User: The target is the sporulation protein YqfC from Eubacteriales.

Its sequence: MTELLYEIQMHTLIGIKYGSMYAKILDDEVKGIMNLMKQSTSFYGKINKNGDCEIQGQIISLTKTIPYQAIGKIKKETVELDMHTNQGEFHIAGKGTQNEKILQLYC

The starting minibinder, 86 residues long: QKLEEVVEKFVKIIKRSKKGNSLELRWVLEEFVEDNGGKVSKDEFEDLAKQVKKQLSPEQKKRMRKEFEEKVKELLKKIKKKKKKQ

The two are predicted to dock like this:
């Protein structure tokens, strides 16, 4: 079982949204929590030995919960995800961190 | 964020318009409400709409009108609901 923590940036047409991400990897499964835009949401999916992954989760905005699928790589030091929804597509990039303040968000 | 920044973001999203841009419009409007302390009237939303329309083509105005009206209706309901809880 591997636990990973990231500072992340989501790139949008109108700017960069900053947040954090926690991922837990066991065998070929990945799950975790993403903190973006003052929202904490869970995700889950599949991952291979090279870090290639496909995950799904949701974004909460106004009164709606909007599902997404994301494809990319989750590695020890970096994360790169292309997030797809029926209402927009976004790239997420992140760097691994051991910052205790960020870690406490997930403990 | 200032009104000018919100207008610029909204215009950018509409000009880059594809069917999938609705989520970013929601974020812009949510940030506008948040930056005004959670208190934005219908008249203030209409003023925002006027400023955005000044920078749009006739075709873009048609797309903007529908997207804006739907999202503002949702926001006004959320604002009213939040007031009742306080």
């Amino acid at each position: 079982m591997t636990e990973l923590l990231y500072e992340i940036q989501m790139h949008t047409l109108i700017g960069i949204k900053y947040g954090s991400m926690y991922a837990k990897i066991l065998d070929d499964e990945v799950k975790g929590i993403m903190n973006l835009m003052k929202q904490s949401t869970s995700f889950y999916g599949k991952i291979n030995k090279n870090g290639d992954c496909e995950i799904q989760g949701q974004i909460i905005s106004l009164t709606k919960t909007i599902p997404y699928q994301a494809i990319g790589k989750i590695k020890k030091e970096t994360v790169e995800l292309d997030m797809h929804t029926n209402q927009g597509e976004f790239h997420i990039a992140g760097k691994g961190t051991q910052n205790e303040k960020i870690l406490q968000l997930y403990c | 964020q200032k009104l000018e920044e919100v207008v610029e973001k909204f215009v950018k999203i509409i000009k880059r318009s594809k069917k999938g841009n609705s989520l970013e419009l929601r974020w812009v409007l949510e940030e506008f409400v948040e930056d005004n302390g959670g208190k934005v009237s219908k008249d203030e939303f209409e003023d925002l709409a006027k400023q955005v329309k000044k920078q749009l083509s006739p075709e873009q105005k048609k797309r903007m009108r529908k997207e804006f009206e739907e999202k503002v209706k949702e926001l006004l309901k959320k604002i009213k609901k939040k007031k009742k809880k306080q």

Where does the binder sit?

Advisor: It lies across target strands and loops, with Leu13 and Ile14 in one loop, Ser61 to Lys64 in another, and hydrophobic strand residues such as Ile59 and Phe90. The binder's second helix makes most of the contacts, helped by its first and fourth. All structures here, and all verdicts on binding, are computed rather than measured.

User: What does the first candidate, L23Y, do?

Advisor: Binder Leu23, in the second helix, rests against the target's Ile59, Ile66, Gln87 and Phe90, with a backbone hydrogen bond to Gln87. The predicted effect of tyrosine is negative, so leucine stays. No reliable pose emerges, though the larger, more polar ring may fit this mostly hydrophobic patch poorly.

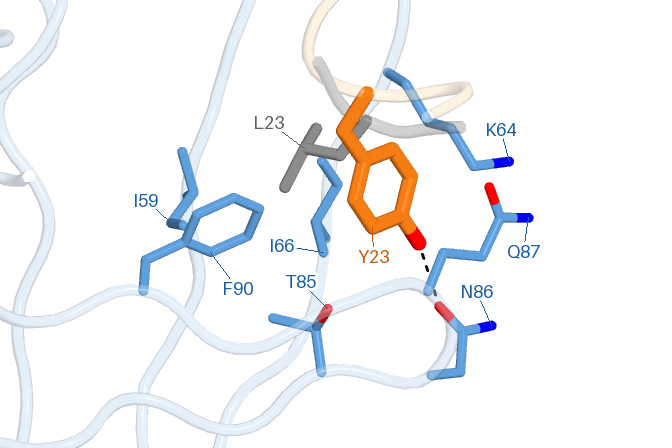
L23Y, with the old side chain gray, the new one orange, and target residues including Ile59, Ile66, Gln87 and Phe90 blue. Here and below, any dashes link polar atoms that lie close in one sampled model; the text counts only contacts that most of the models share.

User: And W27Y?

Advisor: One turn along, binder Trp27 covers the target's Met10, Thr12, Met37 and Phe90. Computed binding goes down sharply, and the change is dropped. The complex cannot be modelled with confidence; perhaps tyrosine's shape or hydroxyl suits this largely nonpolar surface badly.

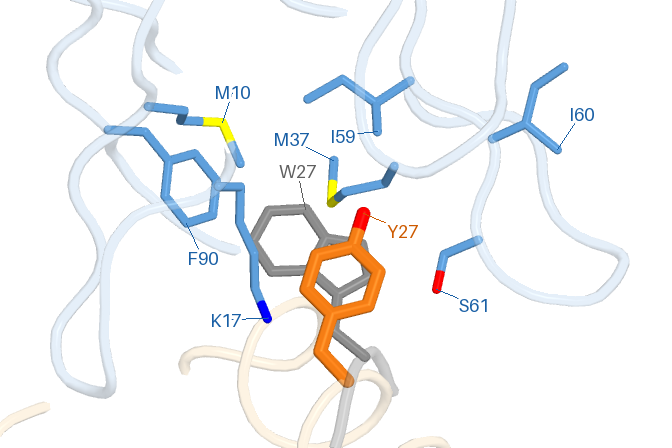
W27Y among target residues including Met10, Lys17, Met37 and Phe90.

User: How does E24Q fare?

Advisor: Binder Glu24, also in the second helix, hydrogen-bonds to target Thr12 and the Leu13 backbone, and touches Leu13 and Phe90. Glutamine is predicted to be tolerated, with no real gain, so the working design keeps glutamate. The amide retains the Leu13 backbone bond and the Phe90 contact, suggesting that the negative charge and the Thr12 bond are dispensable.

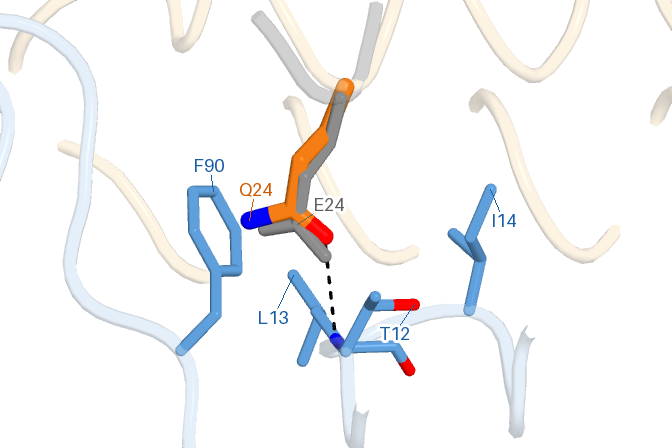
E24Q beside target Thr12, Leu13, Ile14 and Phe90.

User: What about E24R?

Advisor: This replaces the same glutamate, bonded to target Thr12 and Leu13. The candidate underperforms badly in silico and is set aside. Its placement is uncertain, but arginine may be too long for the space, or its positive charge unwelcome.

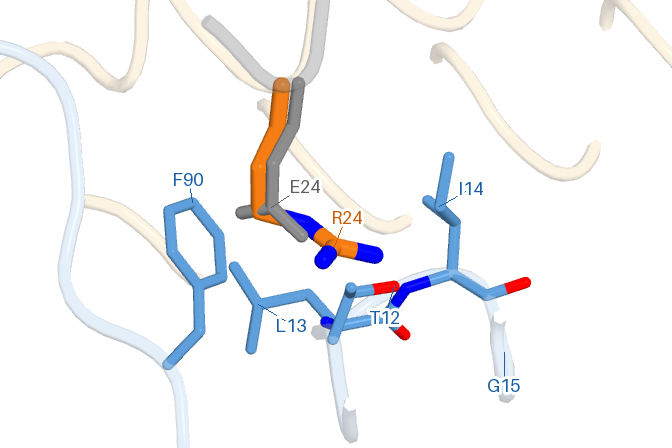
E24R overlaid on the earlier design's pose, near target Thr12, Leu13, Ile14 and Phe90.

User: And E24H?

Advisor: Again the change removes the glutamate beside target Thr12, Leu13 and Phe90. Computed binding goes up, and E24H enters the working design. Histidine keeps the Leu13 backbone bond and lies against Leu13, Ile14 and Phe90. Elsewhere, binder Glu30 gains hydrogen bonds to target Thr63, while binder Leu23 loses touch with Ile59. A compact ring that can both bond and pack plausibly suits these hydrophobic neighbours.

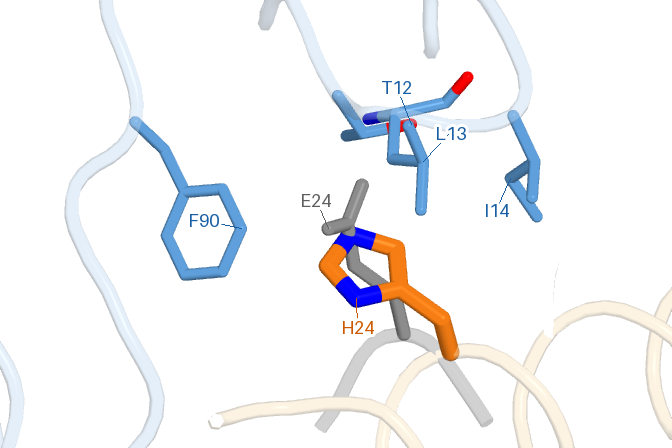
E24H with target Thr12, Leu13, Ile14 and Phe90.

User: What happens with W27L?

Advisor: In the working design, binder Trp27 touches target Met10, Thr12, Lys17, Met37 and Phe90. Leucine is predicted to stabilize the complex and is carried forward. It keeps only the Lys17 contact, and binder His24 leaves Ile14 and Phe90. However, binder Ser22 gains a backbone hydrogen bond to target Gln87, and binder Ile13 reaches target Leu13. The smaller, branched side chain may let the helix settle differently.

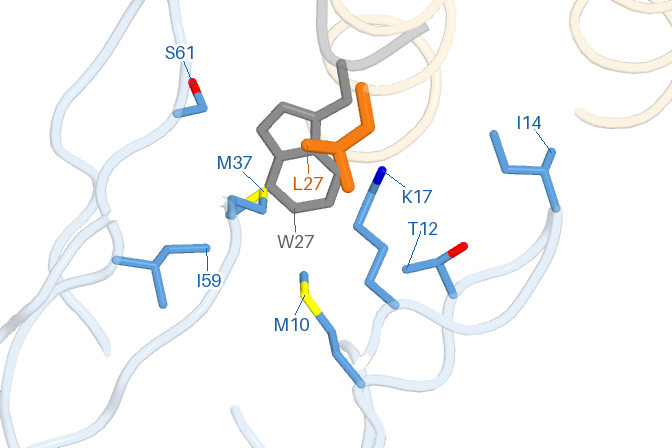
W27L amid target residues including Met10, Thr12, Lys17 and Met37.

User: What does K9E do?

Advisor: Binder Lys9, in the first helix, leans on target Ile14. The predicted effect is strongly negative, so lysine remains. There is no dependable pose to inspect. Glutamate may cover Ile14 less well than lysine's long stem, but that contact hardly explains so large a loss.

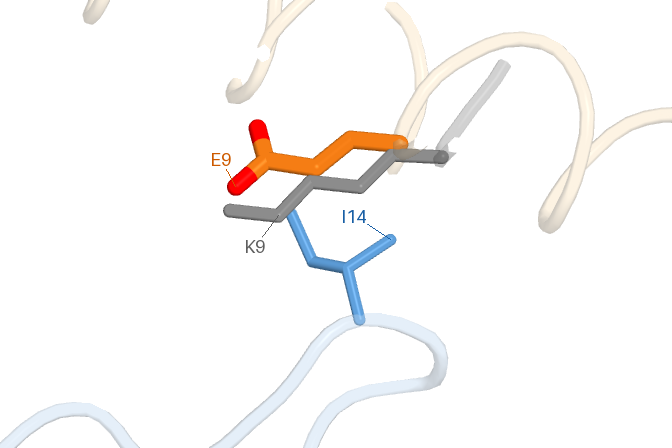
K9E next to target Ile14.

User: How about E74D?

Advisor: Binder Glu74, in the fourth helix, sits against target Thr63. This candidate outperforms the working design in silico and replaces it. Aspartate holds the same charge on a shorter side chain and still touches Thr63, while binder Arg26 loses a hydrogen bond to target Gln87. These contacts do not explain the gain.

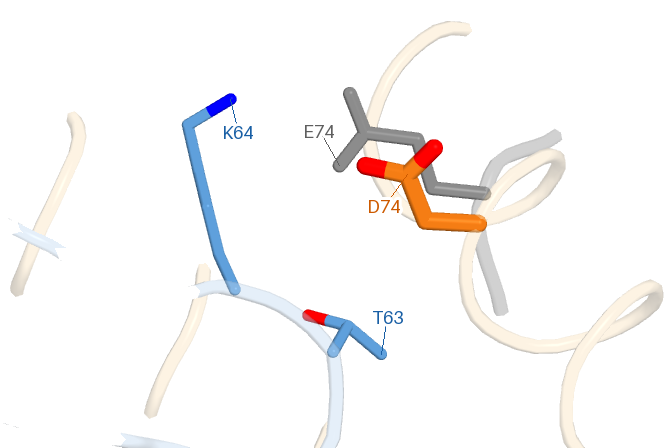
E74D near target Thr63 and Lys64.

User: And H24P?

Advisor: Binder His24 now touches target Thr12 and Leu13 and hydrogen-bonds to the backbones of Leu13 and Glu89. Proline is predicted to be severely damaging, and histidine is retained. The model gives no trustworthy arrangement, but proline's side chain cannot make those bonds and may also distort the helix.

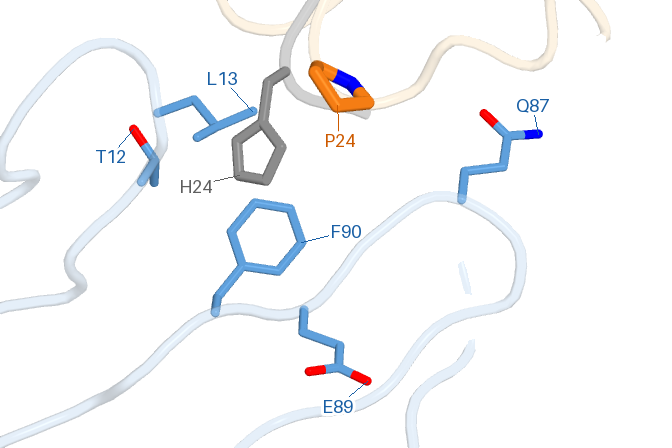
H24P with target Thr12, Leu13, Gln87, Glu89 and Phe90.

User: What comes of R26K?

Advisor: Binder Arg26, in the second helix, hydrogen-bonds to target Thr63 and lies along Lys64 despite their like charges. Computed binding falls steeply with lysine, so arginine stays. The pose is unresolved. Since both residues are positive, arginine's reach and flat hydrogen-bonding tip probably matter more than charge alone.

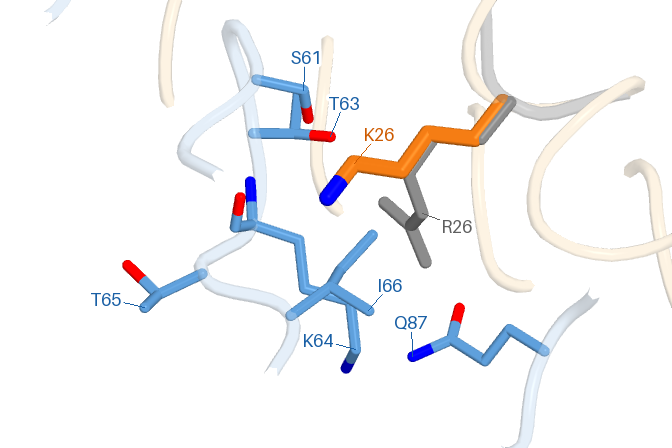
R26K overlaid on the earlier design's pose, near target residues including Thr63, Lys64 and Gln87.

User: How does L27M compare?

Advisor: Binder Leu27 contacts target Thr12 and Lys17. Methionine is predicted to destabilize the complex greatly and is not kept. It reaches target Met37 and Phe90 instead. Binder Leu23 and His24 gain contacts with target Ile66 and Phe90 respectively, while binder Glu30 stops packing against Thr63. Tryptophan also reaches Met37 and Phe90 and trails leucine, so how the helix sits may count for more than covering that patch.

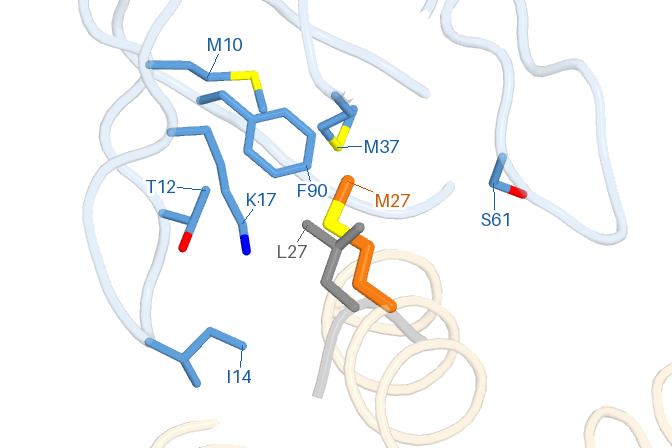
L27M among target residues including Thr12, Lys17, Met37 and Phe90.

User: What about I13Y?

Advisor: Binder Ile13, in the first helix, rests on target Ile14. The candidate underperforms by a wide margin in silico, leaving isoleucine in place. Tyrosine meets target Leu13 instead. Binder Leu23 gains target Ile66, and binder His24 and Leu27 gain Phe90, but Leu27 leaves target Lys17 and binder Glu30 loses its packing against Thr63. The bulky ring may shift the binder much as L27M does.

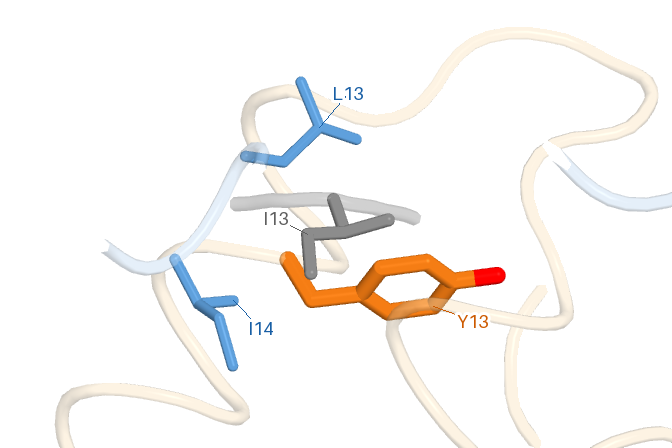
I13Y beside target Leu13 and Ile14.

User: And N21L?

Advisor: Binder Asn21, at the start of the second helix, only grazes target Leu13 and Gln87. Leucine has a large negative predicted effect and is discarded. No clear pose results, and such light contacts explain little. Asparagine often caps the start of a helix, a role leucine could not fill.

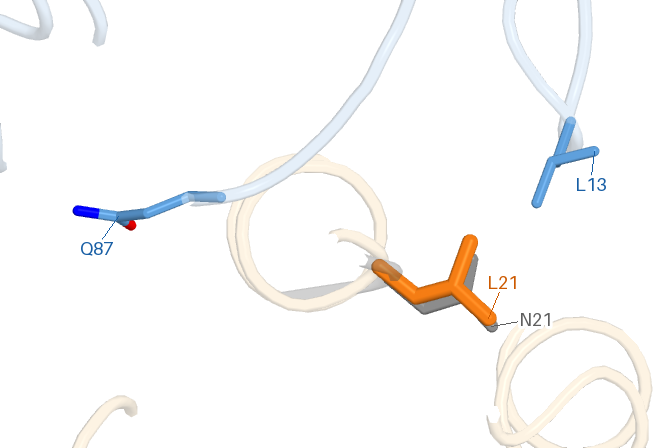
N21L near target Leu13 and Gln87.

User: What does G20Q do?

Advisor: Binder Gly20, in the loop just before that helix, brushes target Gln87, Gly88 and Glu89. Glutamine is predicted to be highly damaging, so glycine stays. The binder cannot be placed reliably. A side chain might crowd this close approach, or the loop may need backbone angles that favor glycine.

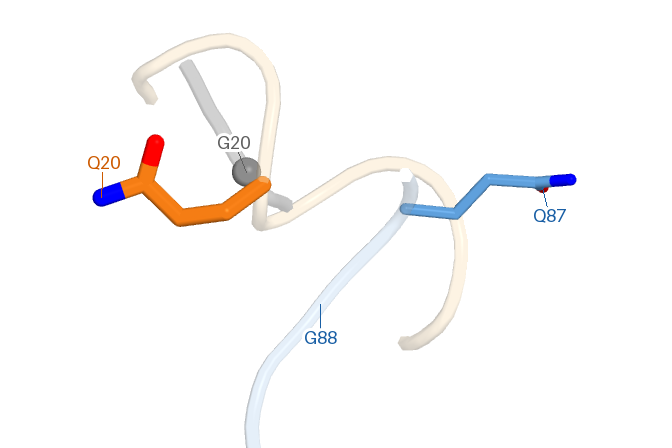
G20Q beside target Gln87 and Gly88.

User: How does E30K fare?

Advisor: Binder Glu30, in the second helix, nestles against target Ser61, Leu62 and Thr63, hydrogen-bonding to the Ser61 and Thr63 side chains and the Leu62 and Thr63 backbones. Computed binding goes far down, and glutamate is kept. No convincing pose remains. Lysine cannot accept hydrogen bonds as a carboxylate does, so this network is probably lost.

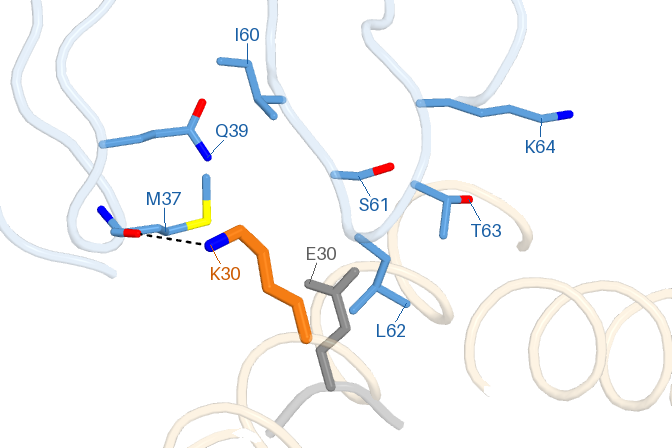
E30K with target residues including Ser61, Leu62, Thr63 and Lys64.

User: And K78Y?

Advisor: Binder Lys78, in the fourth helix, touches target Leu62. Tyrosine is predicted to be advantageous and joins the working design. It also lies against Leu62, which binder Glu34 now contacts too, while binder Glu30 loses packing against Thr63 but keeps its hydrogen bonds. The ring likely offers that leucine a broader nonpolar face.

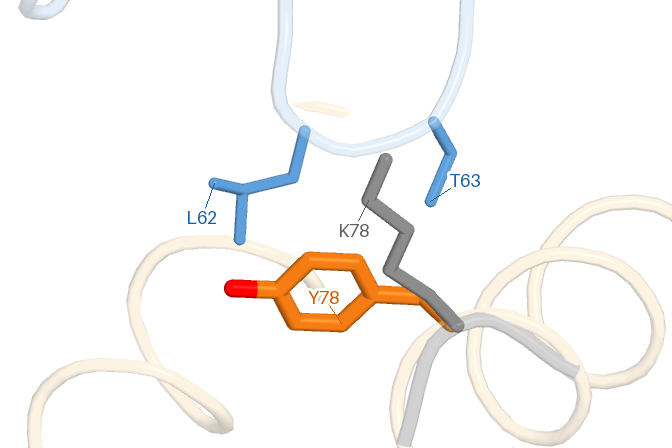
K78Y next to target Leu62 and Thr63.

User: Which design comes out best overall?

Advisor: The one carrying E24H, W27L, E74D and K78Y. It far outperforms the start in silico, and its interface is modelled with confidence.

Its sequence: QKLEEVVEKFVKIIKRSKKGNSLHLRLVLEEFVEDNGGKVSKDEFEDLAKQVKKQLSPEQKKRMRKEFEEKVKDLLKYIKKKKKKQ

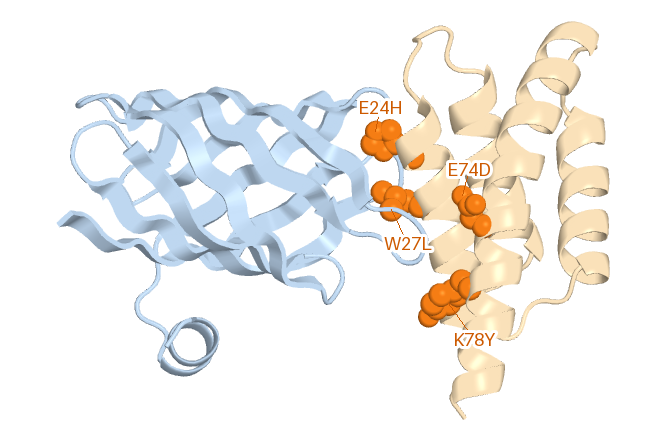
The whole final complex, with the target pale blue, the binder pale orange, and the side chains changed by E24H, W27L, E74D and K78Y as orange spheres.

User: So what does this target want from a binder?

Advisor: The predictions favor a helix held by hydrogen bonds on both sides of the site. On one side, binder His24 bonds to the backbones of target Leu13 and Glu89. On the other, binder Glu30 engages the target loop from Ser61 to Thr63, and binder Arg26 also bonds to Thr63. The binder's backbone at Gly20, Ser22 and Leu23 pairs with target Gly88 and Gln87, and both Gly20 and its neighbour Asn21 appear worth preserving.

For packing, they favor leucine at binder position 23, against target Ile59 and Phe90, and at 27, against Thr12 and Lys17. Binder Lys9 and Ile13 suit the region around target Ile14. In the fourth helix, a short aspartate at 74 beside target Thr63 and a tyrosine at 78 against Leu62 are preferred.

They disfavor tyrosine at binder positions 13, 23 and 27, methionine at 27, arginine or proline at 24, lysine at 26, and charge reversal at 9 or 30. Reaching more of the target's hydrophobic surface does not by itself improve computed binding: at position 27, compact leucine is favored over every longer or bulkier side chain tried.